# Side-chain swaps in a minibinder for a Nematocida trafficking protein

The target is a trafficking protein particle complex subunit from Nematocida.

Target sequence: MIHGVLIVNSCGGLIYDEIIPSAFSGDLNIDRVIAMASTIYTAMEILSSHGITQRAGKYTKMYLRYEKASLTAMKTQTDMIFVIIHDTADTAASILKYVENAHVSFVNSILHNPEYYVDDRISIKFLHLENARRN

Starting binder sequence: DNYELTVDGKTYSYPKSFLGEGEPEDEIPESEDGKKLGVWVPKSEDDDYRRLYIVVIDKETKEVTAIELINDKDTLEVTPKKLN

Predicted starting complex, target first:
């Protein structure tokens, strides 16, 4: 099950979030989500500076296992980062497929929109996590 | 108390205190040149993704560095600490 998706720009800025609050402990506000984005961005930059990279398809991958969930971050070739918070039992292949589909949806729904400015915050939910959980 | 990482039959040791409360990855990422290992470790056992450690092990020098990331306030704090 996917619990949350963040999209982070090439400068560490949060441009999209869709979080299922019941899957997270504590008070989940936008400031916490922004902090998560910048922390993950910086972690990936630090490892990249040491030449430490994992690959998943065409993406650079980072994986963290927490007690109740896992976090998979995948950086595109344009330095955009998809951060997926998911069940630890979800396979790496299923998360990669989800990110590939989300990346396509982002391109089609956002980048092809003539009103979208690069790095703008995306206010429209386009991944619809609640609908995906039904399938 | 130390946490041990074994890669290619070699064991690297570092204090559990800098791992935080999460569990490390079973397979440790290696740099493309083969000279370093890196792992992301949660600082907390809860779902607070604003805090983590990065552990970098230099295979040649045997240096182990823990890089603490904490973003509890308006500023992300990054603190490297050599462990050996």
């Amino acid at each position: 099950m996917i619990h949350g998706v963040l999209i982070v720009n090439s400068c560490g800025g949060l441009i999209y979030d869709e979080i299922i609050p019941s899957a997270f402990s504590g008070d989940l506000n936008i400031d916490r989500v922004i902090a998560m984005a910048s922390t993950i961005y910086t972690a990936m930059e630090i490892l990249s500076s040491h030449g430490i990279t994992q690959r998943a398809g065409k993406y650079t991958k980072m994986y963290l296992r927490y007690e109740k969930a896992s976090l998979t971050a995948m950086k595109t070739q344009t330095d955009m980062i998809f951060v997926i918070i998911h069940d630890t039992a979800d396979t790496a292949a299923s998360i990669l497929k989800y990110v590939e589909n989300a990346h396509v949806s982002f391109v089609n729904s956002i980048l092809h929109n003539p009103e979208y400015y690069v790095d703008d915050r995306i206010s429209i939910k386009f991944l619809h996590l609640e609908n995906a959980r039904r399938n | 108390d130390n946490y041990e990482l074994t890669v290619d039959g070699k064991t690297y040791s570092y204090p559990k205190s800098f791992l935080g409360e999460g569990e490390p990855e079973d397979e440790i990422p290696e740099s493309e040149d083969g000279k370093k290992l890196g792992v992301w470790v949660p600082k907390s056992e809860d779902d607070d993704y604003r805090r983590l450690y990065i552990v970098v092990i230099d295979k040649e020098t045997k240096e182990v560095t823990a890089i603490e990331l904490i973003n509890d306030k308006d500023t992300l704090e990054v603190t490297p600490k050599k462990l050996n």

All structures and binding outcomes here are computed predictions, not measurements.

## The binder's loop and sheet face

Step 1. Would Glu32Leu be a gain or a loss for predicted binding?

Prediction: A large loss. In the starting binder, loop residue Glu32 hydrogen-bonds to target Thr53 and, backbone to backbone, to Gly51. With leucine, no reliable pose emerges, which suggests that a polar side chain matters here. The starting design remains the parent sequence, which only an improvement replaces.

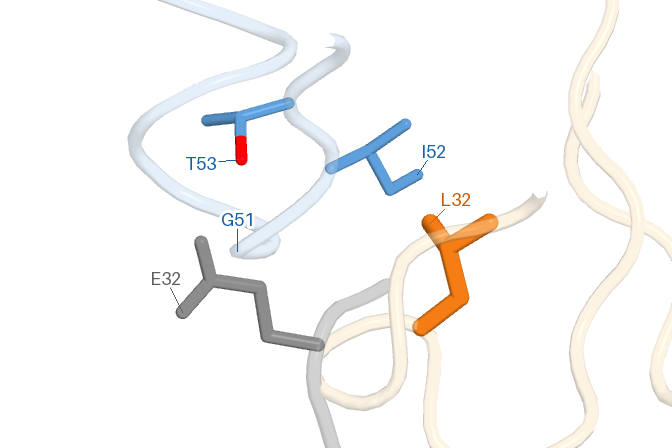
Glu32Leu overlaid on the parent pose near target Gly51, Ile52 and Thr53, with the old side chain gray, the new one orange and target residues blue. Dashes in these pictures mark polar contacts in a single prediction; the discussion ignores those that don't recur across predictions.

Step 2. Where does Glu25Gly/Glu30Asn/Ile54Gln stand relative to the parent sequence in modelled binding?

Prediction: Far behind, with no dependable placement. The two binder glutamates only graze the target, whereas Ile54 rests against target Ala43, Ile46 and Leu47. Putting polar glutamine on that hydrophobic patch is the likeliest cause, though the swaps are not separated.

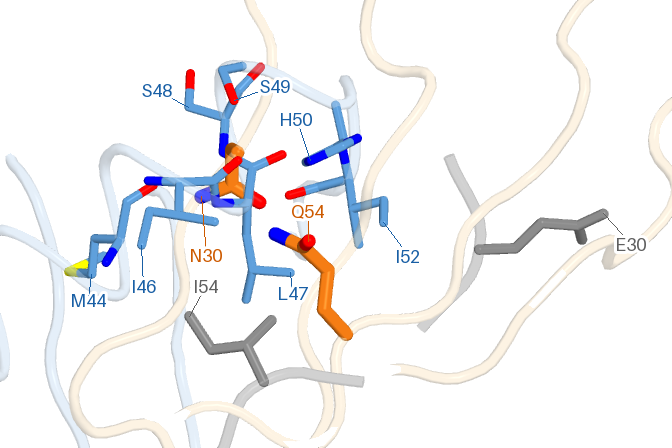
Ile54Gln and Glu30Asn overlaid on the parent pose, with target Ile46, Leu47, His50 and Ile52.

Step 3. Does Lys36Ser/Tyr49Val give better predicted affinity than the parent sequence has?

Prediction: No, much poorer, and the pose is uncertain. Binder Lys36 normally hydrogen-bonds to target His50 and leans on Ile52, while binder Tyr49 nestles among target Phe24, Met36, Tyr66, Leu71 and Ile85. Either shorter replacement could leave its partners out of reach.

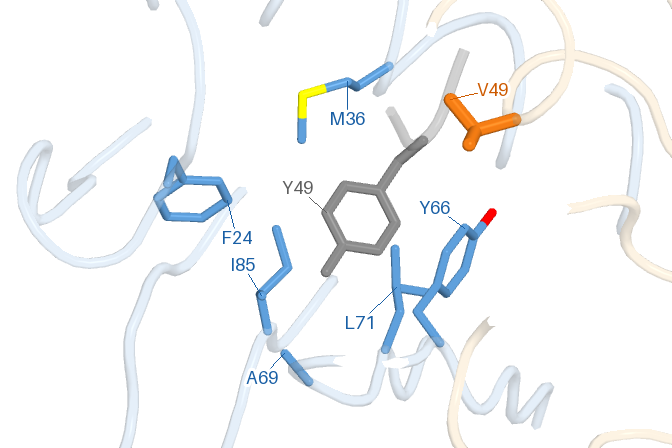
Tyr49Val overlaid on the parent pose among target Phe24, Met36, Tyr66, Leu71 and Ile85.

Step 4. How is computed binding affected by Trp40Glu/Arg50His/Asn71Gln?

Prediction: Hardly at all, so the parent sequence stays. Binder Glu40 keeps target Met62 and Leu64 but loses Leu47. Binder His50 replaces a like-charge encounter with target Arg32 with a hydrogen bond, and Gln71 retains bonds to target Ala35 and Ser38, but not Thr39. The pose shifts, and gains may offset losses.

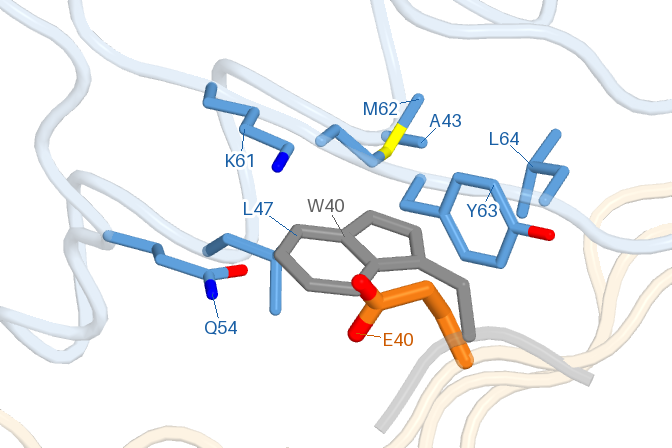
Trp40Glu with target Leu47, Met62, Tyr63 and Leu64.

## Around target Ile52

Step 5. Pro29Val would impair predicted recognition of the target: true?

Prediction: Not true; recognition improves. Both residues lie against target Ile52 and Gln54, so the contacts do not explain the gain. Valine may let the binder loop settle more comfortably than rigid proline does. The swap is carried forward.

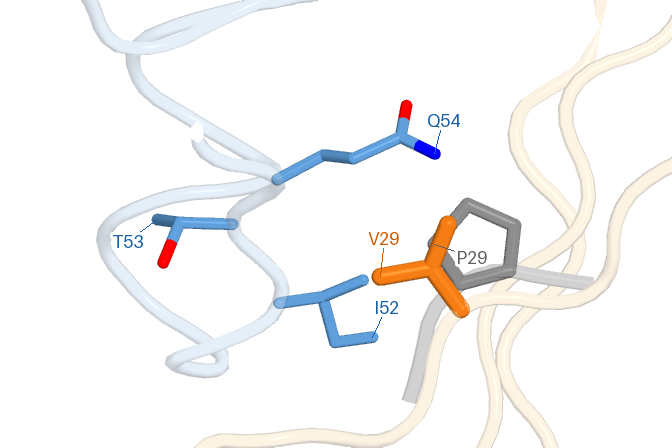
Pro29Val beside target Ile52, Thr53 and Gln54.

Step 6. Is Lys10Asp/Ser17Glu/Lys36Ser expected to lose affinity?

Prediction: Yes, heavily, with no convincing pose. Binder positions 10 and 17 have no steady target contact, so suspicion falls on removing Lys36 and its hydrogen bond to target His50. The added negative charge could also contribute.

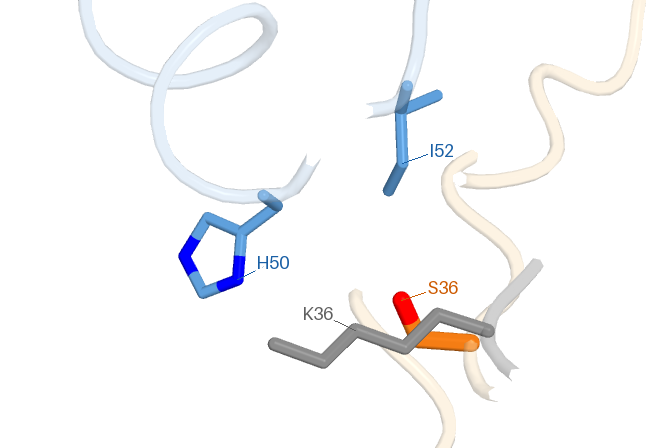
Lys36Ser overlaid on the parent pose beside target His50 and Ile52.

## The sheet along the target helix

Step 7. Would Pro42Tyr/Arg50Tyr/Asn71Val be a gain or a loss for modelled binding?

Prediction: A gain, and all three swaps join the parent sequence. Binder Tyr42 reaches target Met36 and Leu64 as well as Tyr66. Binder Tyr50 meets target Arg32 without arginine's repelling charge, and Val71 trades hydrogen bonds for packing against target Thr39. As the pose shifts, binder Glu25 gains a salt bridge to target Arg65, while binder Lys36 loses its bond to target His50. No single swap can be credited.

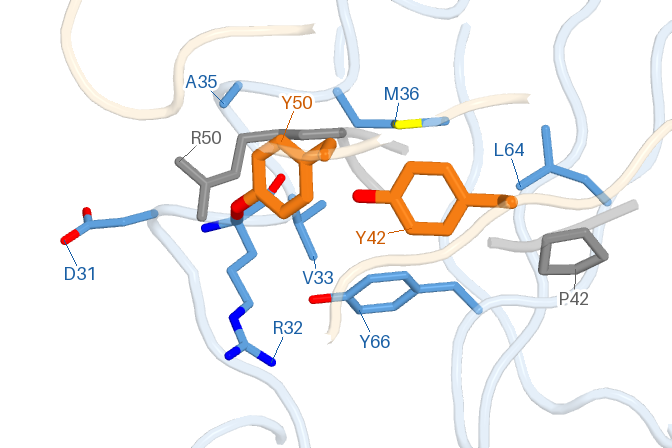
Arg50Tyr and Pro42Tyr with target Arg32, Ala35, Met36, Leu64 and Tyr66.

Step 8. Where does Ile54Met stand against the parent sequence in predicted binding?

Prediction: Far behind. Binder Ile54 sits against target Ala43, and methionine yields no trustworthy pose. Hydrophobicity alone seems insufficient; isoleucine's compact, branched shape probably suits this helix surface better than a long, flexible chain.

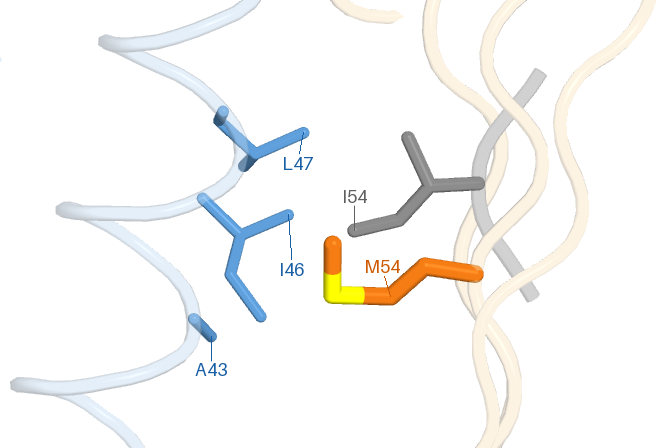
Ile54Met with target Ala43, Ile46 and Leu47.

Step 9. Does Lys36Asn/Val78Ile give this binder better computed affinity?

Prediction: No, poorer. Binder Asn36 hydrogen-bonds to the backbone of target His50 and meets Ile52, both of which lysine only brushes. Binder Ile78 keeps target Ser38 but loses Thr42, and the pose shifts. These mixed changes do not clearly explain the decline.

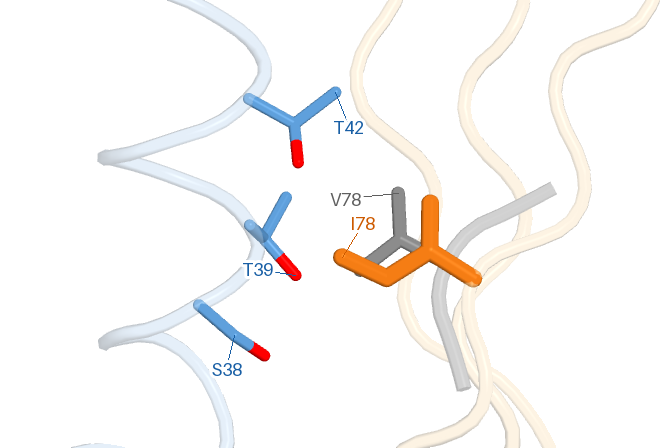
Val78Ile beside target Ser38, Thr39 and Thr42.

Step 10. How does Lys36Gly/Gly38Leu/Tyr50Glu affect expected binding?

Prediction: Very negatively, leaving no credible pose. Binder Tyr50 covers target Arg32 and Ala35, and glutamate gives up that ring despite offering a complementary charge. Glycine at 36 could also loosen the binder's strand, and leucine at 38 could crowd target Ile52.

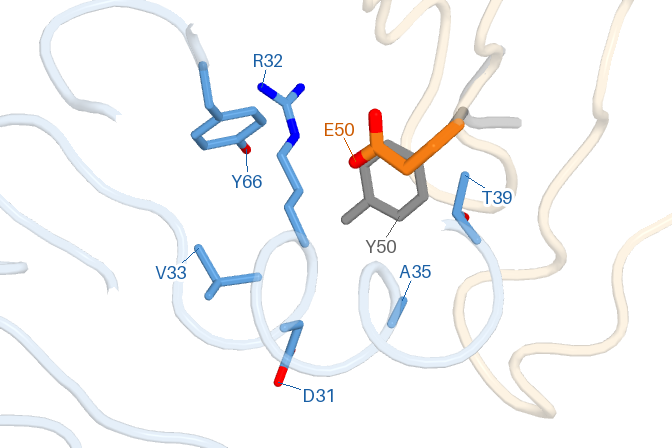
Tyr50Glu overlaid on the parent pose near target Asp31, Arg32 and Ala35.

Step 11. Ser31His/Ile54Tyr/Leu69Ile would impair modelled recognition: true?

Prediction: True, severely, and the binder docks differently. Its residue 31 moves from target Ile52 to Ser38, and residue 54 from target Ala43 to Thr39 and Thr42. Binder Ile69 only skims target Ala43, where leucine engages Thr42, Ala43 and Ile46. Tyrosine may be too bulky for the original fit.

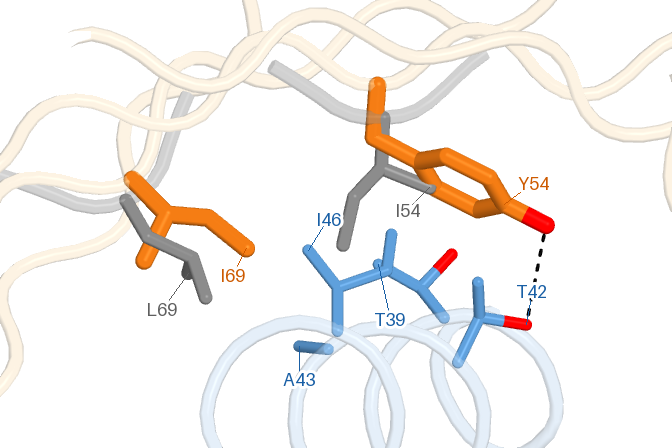
Ile54Tyr and Leu69Ile, with the parent binder overlaid on the new pose, near target Thr39, Thr42, Ala43 and Ile46.

## The binder's third strand and its neighbours

Step 12. Does Trp40Ala lose predicted affinity?

Prediction: Yes, a great deal. Binder Trp40 lies against target Leu47 and Met62 and hydrogen-bonds to the backbone of Tyr63. Alanine scarcely reaches target Met62 and Leu64, probably leaving a gap, and binder Glu25 loses its salt bridge.

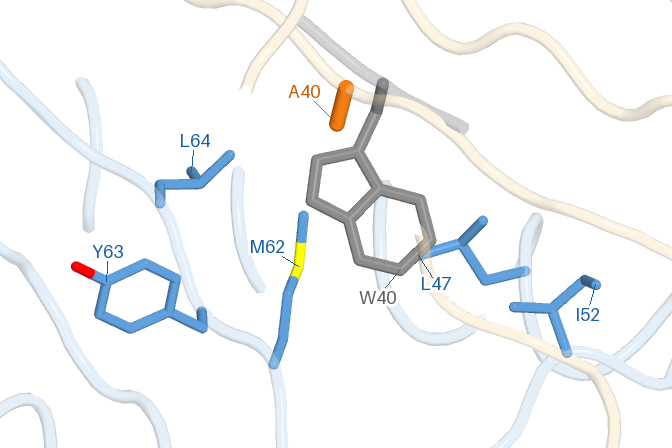
Trp40Ala with target Leu47, Met62, Tyr63 and Leu64.

Step 13. Would Trp40Tyr be a gain or a loss for computed binding?

Prediction: A large loss. Tyrosine keeps tryptophan's partners and adds target Leu64, while the salt bridge to target Arg65 passes from binder Glu25 to Asp26. The contacts leave the drop unexplained, though tryptophan's broader ring may fill the site better in this pose.

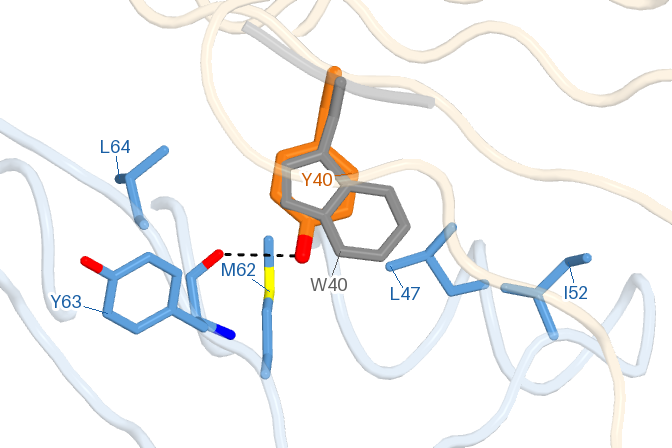
Trp40Tyr with target Leu47, Met62, Tyr63 and Leu64.

Step 14. Where does Ile28Val/Tyr42Asp stand relative to the parent sequence in expected binding?

Prediction: Ahead, and both swaps are kept. Binder Asp42 still touches target Met36 and Tyr66, adding a salt bridge to Arg32 and a hydrogen bond to Tyr66. Binder residue 28 has no steady contact before or after, so charge pairing is the plausible, though unisolated, explanation.

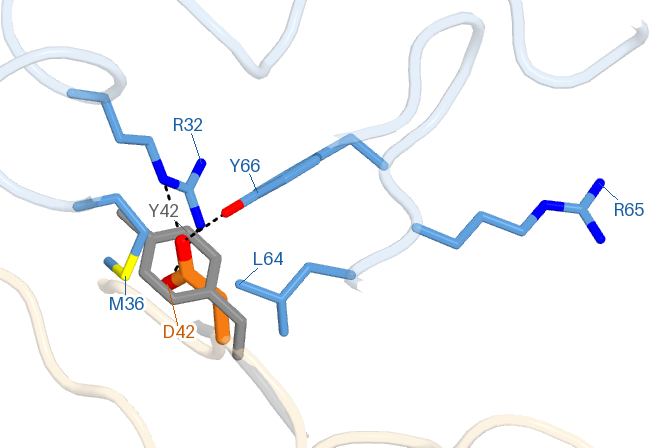
Tyr42Asp with target Arg32, Met36 and Tyr66.

Step 15. Does Trp40Phe/Asp42Trp give better modelled affinity than the parent sequence has?

Prediction: No, far poorer. Binder Phe40 gains target Ala43 but loses Leu47 and the backbone bond to Tyr63. Binder Trp42 spreads over target Ala35, Met36 and Tyr66 without aspartate's salt bridge or hydrogen bond. The new packing apparently cannot repay those losses.

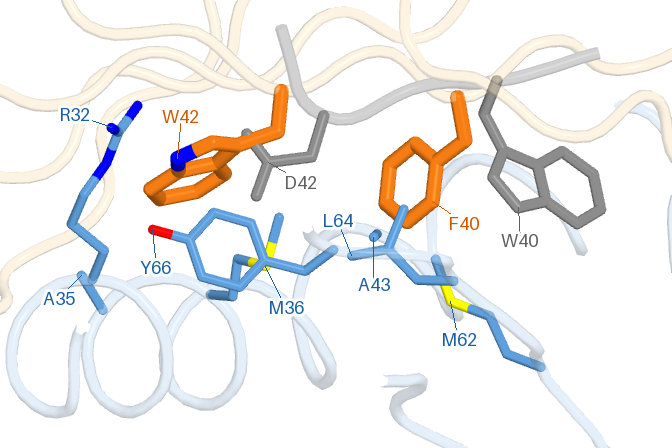
Trp40Phe and Asp42Trp with target Arg32, Met36, Met62, Leu64 and Tyr66.

Step 16. How is predicted binding affected by Glu32Thr/Lys36Tyr/Tyr50Phe?

Prediction: Very negatively, with no reliable placement. In the parent sequence, Glu32 bonds to target Gly51 and Thr53, Lys36 rests on target Ile52, and Tyr50 covers target Asp31, Arg32 and Ala35. Shorter reach at 32, extra bulk at 36 or the missing hydroxyl at 50 could each be responsible.

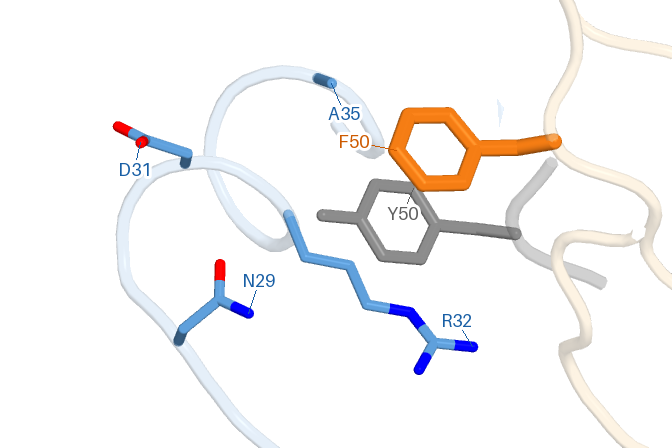
Tyr50Phe with target Asn29, Asp31, Arg32 and Ala35.

## The interface as a whole

The best design comes from step 14 and is predicted to bind far better than the start. It carries Ile28Val/Pro29Val/Pro42Asp/Arg50Tyr/Asn71Val.

Final binder sequence: DNYELTVDGKTYSYPKSFLGEGEPEDEVVESEDGKKLGVWVDKSEDDDYYRLYIVVIDKETKEVTAIELIVDKDTLEVTPKKLN

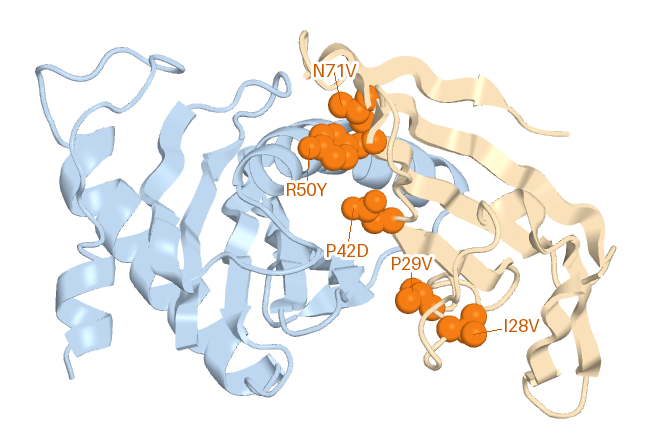
The final complex, with the target pale blue, the binder pale orange and side chains that differ from the start as orange spheres.

The predictions favor a hydrophobic sheet face, with binder Leu52, Ile54, Ile67, Leu69 and Val71 along the target helix around Thr39, Ala43 and Ile46. Single swaps support branched isoleucine at 54, tryptophan at 40 spanning target Leu47, Met62 and Leu64, and valine at 29 and glutamate at 32 beside target Gly51 to Gln54. Combined swaps suggest, less firmly, meeting target Arg32 with acidic Asp42 and neutral Tyr50, and keeping binder Lys36.

They disfavor leucine at binder position 32, polar or bulkier residues at 54, and probably positive charge beside target Arg32. Smaller residues at 40 are also best avoided: only glutamate breaks even, with two accompanying swaps and a shifted pose.